Engineer: The target is a YqcC-like domain-containing protein from Pseudomonadota: MSSSQNVRLLLQQLQQELQAKNMWSALPPDDEAMNSTAPFCCDLMAFESWLQWLFIPRMQAIIDARATLPNSCAIQPMAEMAFREYSINTDSLVTLLGKLDNAINALDYDV

The starting minibinder is: SEKIREEIKILKYQYNFGKDSYWLNYQYLKIKGEAGITEEEVEKDLKDMEEDFEKKLKKLEAKL

This is the structural model for those sequences.
Amino acid sequence: MSSSQNVRLLLQQLQQELQAKNMWSALPPDDEAMNSTAPFCCDLMAFESWLQWLFIPRMQAIIDARATLPNSCAIQPMAEMAFREYSINTDSLVTLLGKLDNAINALDYDV
Amino acid sequence: SEKIREEIKILKYQYNFGKDSYWLNYQYLKIKGEAGITEEEVEKDLKDMEEDFEKKLKKLEAKL
Repeated sequence: MSSSQNVRLLLQQLQQELQAKNMWSALPPDDEAMNSTAPFCCDLMAFESWLQWLFIPRMQAIIDARATLPNSCAIQPMAEMAFREYSINTDSLVTLLGKLDNAINALDYDV
Repeated sequence: SEKIREEIKILKYQYNFGKDSYWLNYQYLKIKGEAGITEEEVEKDLKDMEEDFEKKLKKLEAKL
């Protein structure tokens, strides 16, 4: 399995986990939130909405286009902060995002 | 104090997340042929975000 296919598999698992925890929504964020470039997930949309509507589909599009994925990713700490006040158990989500961080940071581009 | 150390932790997480989100959006728009800015402008925006982060960090650290 190539390193980019490992990232693809983890993205699919992330979607499944969000769906299983009822954190997957049919209602997208508004256009202002979707188009924002500000450093902030928390100000314009919930962290799980960012995962669903931006992170997962955009990462998948990059993989599908065979373009360069980021080689530096630190999403797990943000997930720990964003989910700490949630009433449901999010440990599996945080663990999965840590696996995604590691997989992305370990990407090695052929020369 | 513990409150200030927590604020520093949050600031660091928000900064790193903002960089990742910005870079992801730029790469996505490039693939669609819809990127409206250059690599040079992206580098400047990321540098500006870093400078803003460092200012805020130093202010919080001074309160320790």

Analyst: All structures and binding effects here are computed, not measured.

Engineer: Would I10R, in the binder's first helix, count as an affinity-maturing change?

Analyst: No, predicted affinity stays flat. Arginine rests against target M81 as isoleucine does, probably using the hydrocarbon part of its side chain. Binder D20 loses its hydrogen bond to the target's A74 backbone, without evident cost. The starting design remains the baseline.

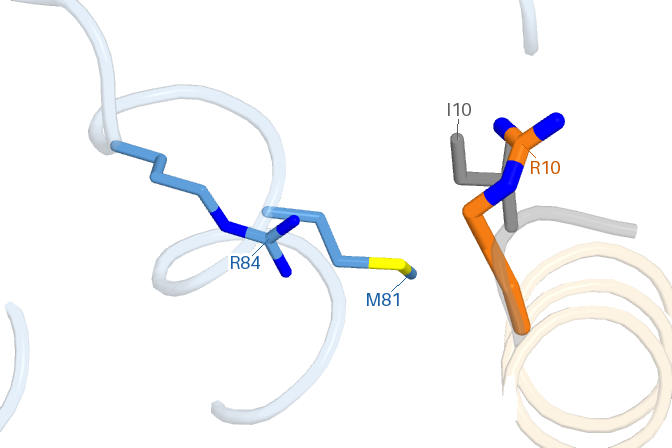
I10R beside target M81 and R84, with the old side chain gray, the new one orange and target residues blue. The close-ups each come from a single predicted structure, whose polar contacts are dashed; some don't hold up in repeat predictions, and the text doesn't count them.

Engineer: Is F17W, further along that helix, expected to enhance or reduce affinity?

Analyst: Neither. Phenylalanine sits among the target's hydrophobic F40, F47, W50 and M78. Tryptophan keeps F47, W50 and M78 but trades F40 for C41 and C42. The site seems to accept either aromatic, and F17 stays.

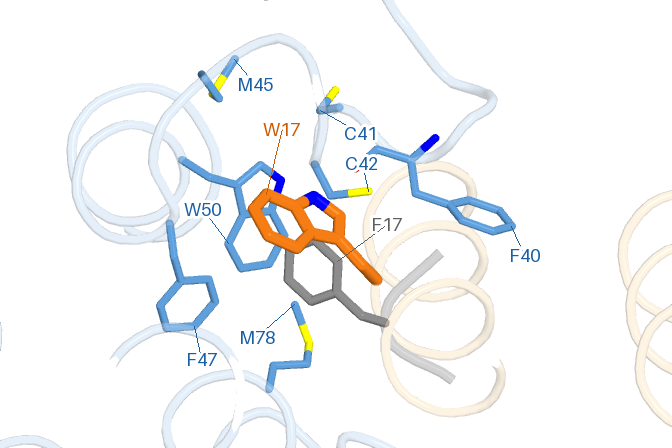
F17W with target F40, C41, C42, F47, W50 and M78.

Engineer: What does Y13Q do to binding?

Analyst: It leaves predicted binding essentially unchanged. Tyrosine lies across P77 and M81 on a target helix, while glutamine keeps only P77. The ring appears dispensable, but the baseline stands.

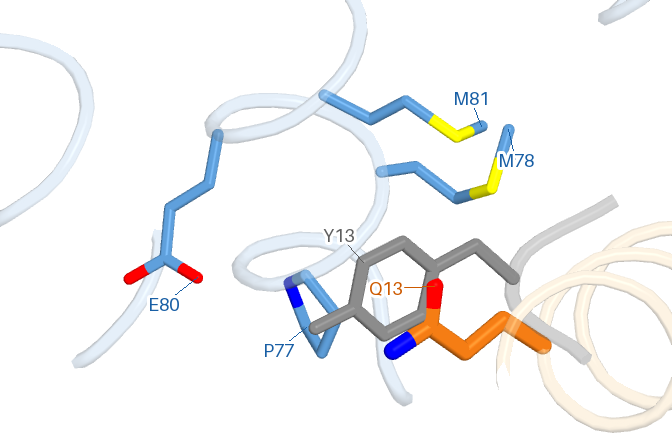
Y13Q near target P77, M78, E80 and M81.

Engineer: After W23I, does binding go down?

Analyst: No, it is predicted to go up. Both side chains meet P70 in a target loop, but with isoleucine, binder L24 and Q27 also reach that proline. Binder F17 gains target I75, while binder I31 loses target A67. Removing the bulky ring may let the helix settle against the loop. W23I joins the baseline.

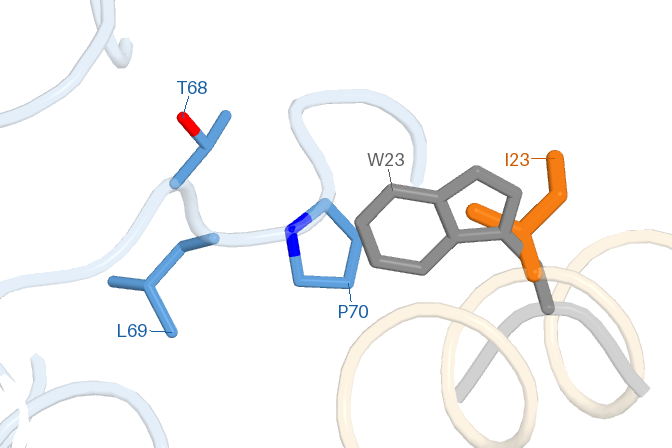
W23I beside target T68, L69 and P70.

Engineer: Where does K19R land relative to that baseline?

Analyst: On par in the predictions. Lysine has no persistent target contact, and arginine only grazes S72 in the target loop, while binder D20 slips off target C73. The position looks peripheral, and K19 stays.

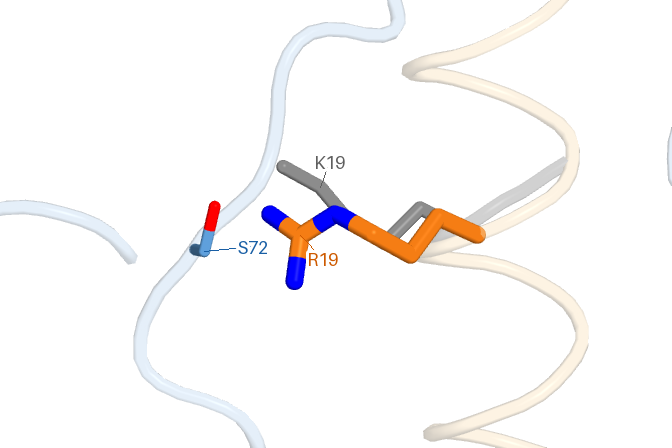
K19R near target S72.

Engineer: Would S21Y make a stronger or weaker binder?

Analyst: Much weaker, by prediction. Serine lightly brushes W50 on a target helix. With tyrosine, the complex cannot be modelled reliably, so there are no new contacts to interpret. A large ring may simply not fit there. Serine is kept.

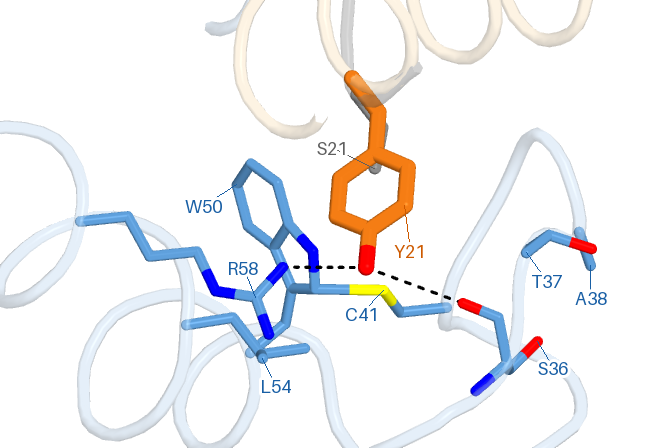
S21Y with target C41, W50, L54 and R58.

Engineer: Would I10Y mature the affinity?

Analyst: No, computed affinity holds level. Tyrosine meets target M81, just as isoleucine and arginine do. Such different side chains faring alike suggests a permissive position. I10 remains.

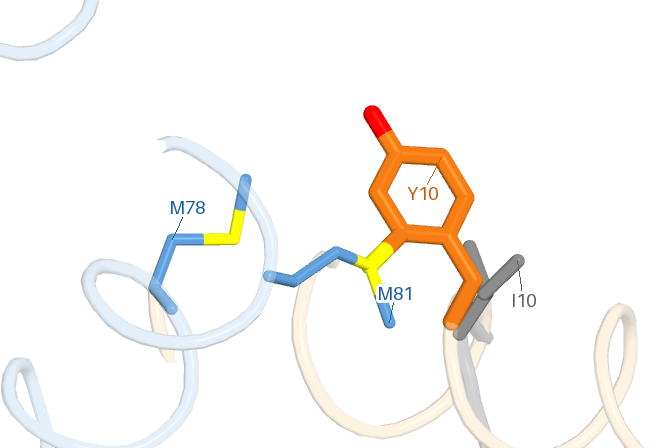
I10Y near target M78 and M81.

Engineer: Should D20Y be affinity-enhancing or affinity-reducing?

Analyst: It is expected to be enhancing. Aspartate touches target C73 and hydrogen-bonds to the A74 backbone. Tyrosine stretches along the same loop, over P70, N71, S72 and C73, and bonds to the P70 backbone instead. Binder S21 also gains a hydrogen bond to target W50. Broader coverage could help, as could removing a charge beside an uncharged loop. D20Y is carried forward.

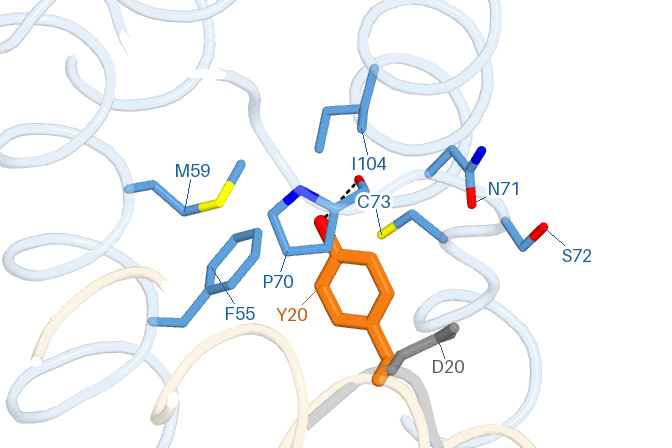
D20Y along target P70, N71, S72 and C73.

Engineer: How does Y20S then affect binding?

Analyst: Modelled binding is about unchanged. Serine gives up the tyrosine's loop contacts but restores the hydrogen bond to the target's A74 backbone, and binder Q14 picks up target M78. Broad coverage is apparently not essential. The baseline keeps Y20.

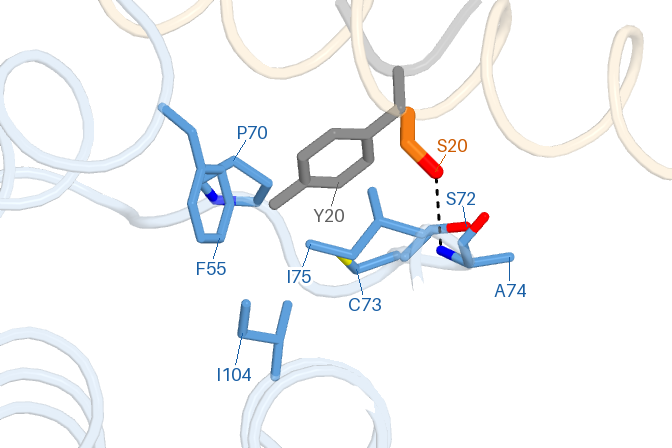
Y20S with target P70, S72, C73 and A74.

Engineer: Does binding drop with Q27H?

Analyst: No, it stays level in the predictions. Glutamine only skims target I62, T68 and P70. Histidine sits against T68 and P70 and hydrogen-bonds to the T68 backbone. Other contacts shift, with binder Y20 losing target S72 and binder Q14 losing target F40. The added bond brings no net benefit, so Q27 stays.

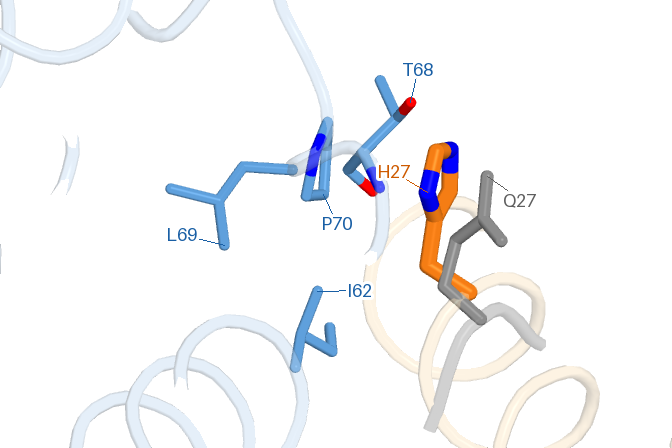
Q27H near target I62, T68 and P70.

Engineer: How does L24H compare with the baseline?

Analyst: It is predicted to fall below it. Leucine nestles against F55, R58 and M59 on a target helix, and against P70. Histidine keeps those helix contacts and swaps P70 for I62 and L69, but the hydrogen bonds from binder Y20 and S21 disappear. A flat, polar ring probably suits this largely greasy site less well. L24 is retained.

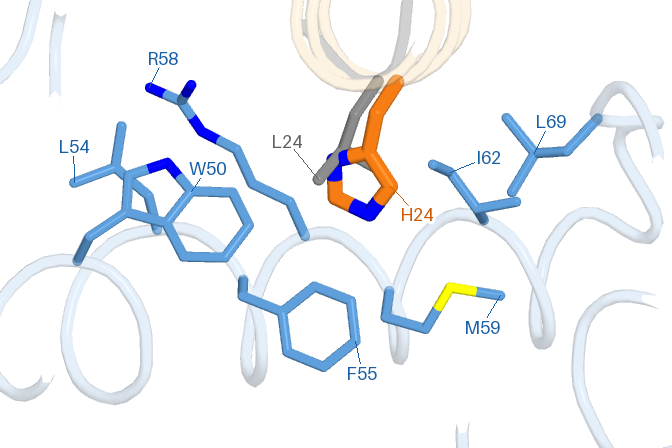
L24H among target F55, R58, M59, I62 and L69.

Engineer: With V42A, in the binder's second helix, is the binder stronger or weaker?

Analyst: Neither, as predicted binding is comparable. Valine and alanine both lack any lasting contact with the target, which fits the flat result. The baseline is unchanged.

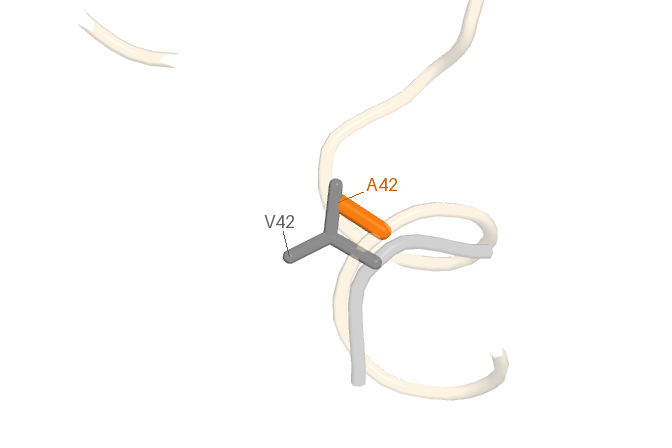
V42A, with no target residue close enough to be drawn.

Engineer: Back in the first helix, is Y13V/Q27A an affinity-maturing change?

Analyst: Yes, it improves predicted affinity. Valine keeps the tyrosine's contacts with target P77 and M81 and adds M78, plausibly a good match between a compact hydrocarbon and flexible methionines. Alanine skims target I62 and P70, much as glutamine does, but no longer reaches T68. Binder Y20 also gains target I75. Neither replacement appears alone, so the credit cannot be divided. Both enter the baseline.

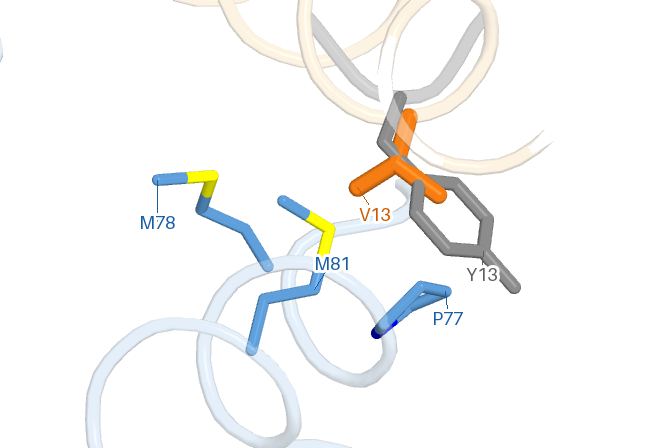
Y13V, part of the Y13V/Q27A variant, with target P77, M78 and M81.

Engineer: Is I31Y expected to raise or lower affinity?

Analyst: It is expected to lower it sharply. Isoleucine fits against A61, I62 and A65 on a target helix, whereas tyrosine holds only A65. Further off, binder Q14 loses target F40 and binder Y20 loses target I75. The ring may be too large for this patch and nudge the whole helix. I31 stays.

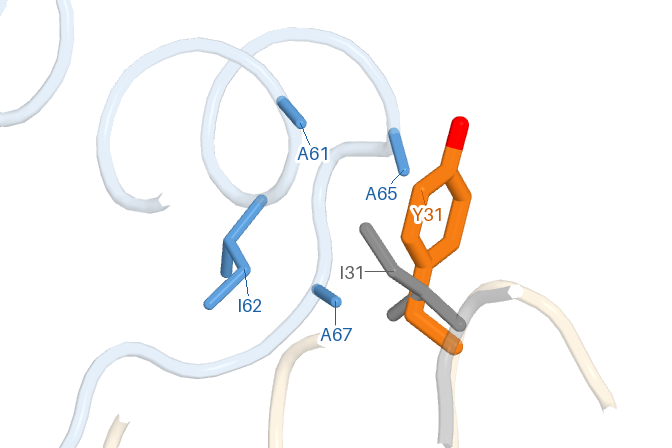
I31Y beside target A61, I62, A65 and A67.

Engineer: What does Y20S do on the present baseline?

Analyst: It enhances predicted binding. Serine again exchanges the tyrosine's broad loop coverage for a hydrogen bond to the target's A74 backbone, this time retaining C73. Binder N16, F17 and A27 gain contact with target A74, I75 and P70 respectively, although binder S21 loses its bond to target W50 and binder L24 leaves target P70.

The same replacement is neutral before Y13V/Q27A, so its value seems to depend on that background. Perhaps the smaller side chains together allow a closer approach. S20 is carried forward.

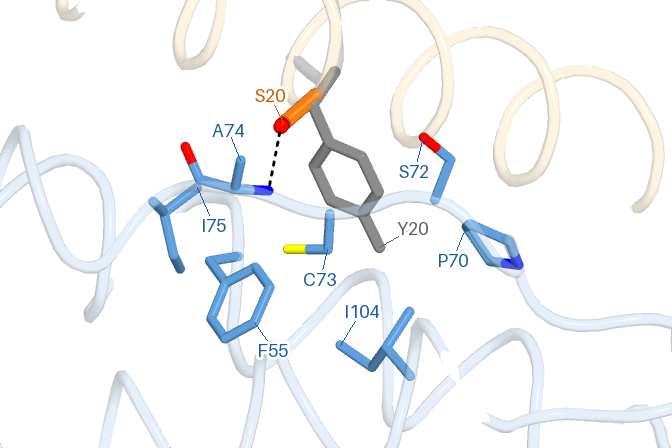
Y20S in the Y13V/Q27A background, with target P70, C73, A74 and I75.

Engineer: Does L24F bring binding down?

Analyst: Yes, predicted binding goes down. Phenylalanine keeps the leucine's contacts with target F55 and M59, but leaves R58 and reaches toward P70, C73 and I104. Binder S20 loses target C73. Since histidine also fares worse, hydrophobicity alone seems insufficient, and leucine's branched shape probably matters. L24 remains.

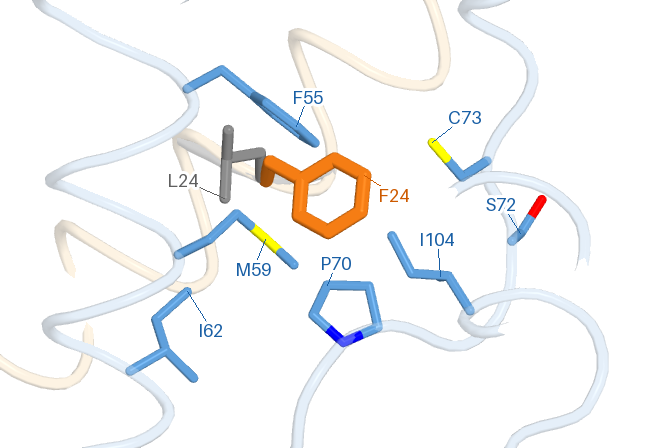
L24F among target F55, M59, P70, C73 and I104.

Engineer: Where does I31V stand against the baseline?

Analyst: On par, by prediction. The shorter valine loses target A61 but keeps I62 and A65. Tyrosine loses I62 as well, which hints that this contact matters more. The baseline keeps I31.

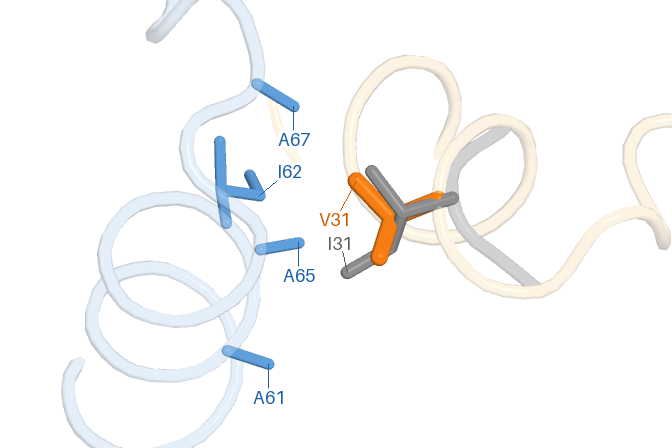
I31V near target A61, I62 and A65.

Engineer: Which design is best overall?

Analyst: The one carrying Y13V/D20S/W23I/Q27A. It is predicted to bind far better than the start, with a confidently modelled interface: SEKIREEIKILKVQYNFGKSSYILNYAYLKIKGEAGITEEEVEKDLKDMEEDFEKKLKKLEAKL

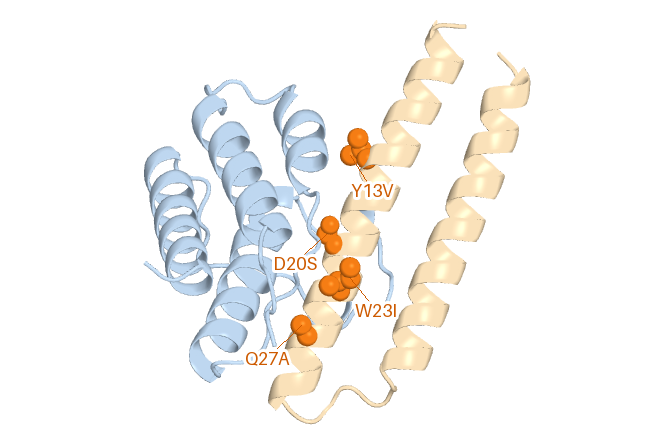
The final complex, with the target pale blue, the binder pale orange and side chains that differ from the start shown as orange spheres.

Engineer: What does this target want from a binder?

Analyst: The predictions favor one helix presenting a mostly hydrophobic face. Binder position 17 takes phenylalanine or tryptophan against target F47, W50 and M78. Position 24 prefers leucine against target F55, R58 and M59, and position 31 suits isoleucine or valine against target I62 and A65.

Along the target loop, they favor compact binder residues: isoleucine at 23 beside P70, and serine at 20 bonding to the A74 backbone. That serine's advantage appears with valine at 13 and alanine at 27, which are supported only as a pair. Binder positions 10, 19 and 42 tolerate the replacements tried.

The final model also has a salt bridge from binder E6 to target R84, a hydrogen bond from binder N25 to target R58, binder Y28 against target R58 and A61, and binder M49 against target P39. No variant tests their importance.

Above all, the predictions argue against tyrosine at binder positions 21 and 31, and also against histidine or phenylalanine at 24. Fit appears to matter more here than how much of the target a side chain reaches.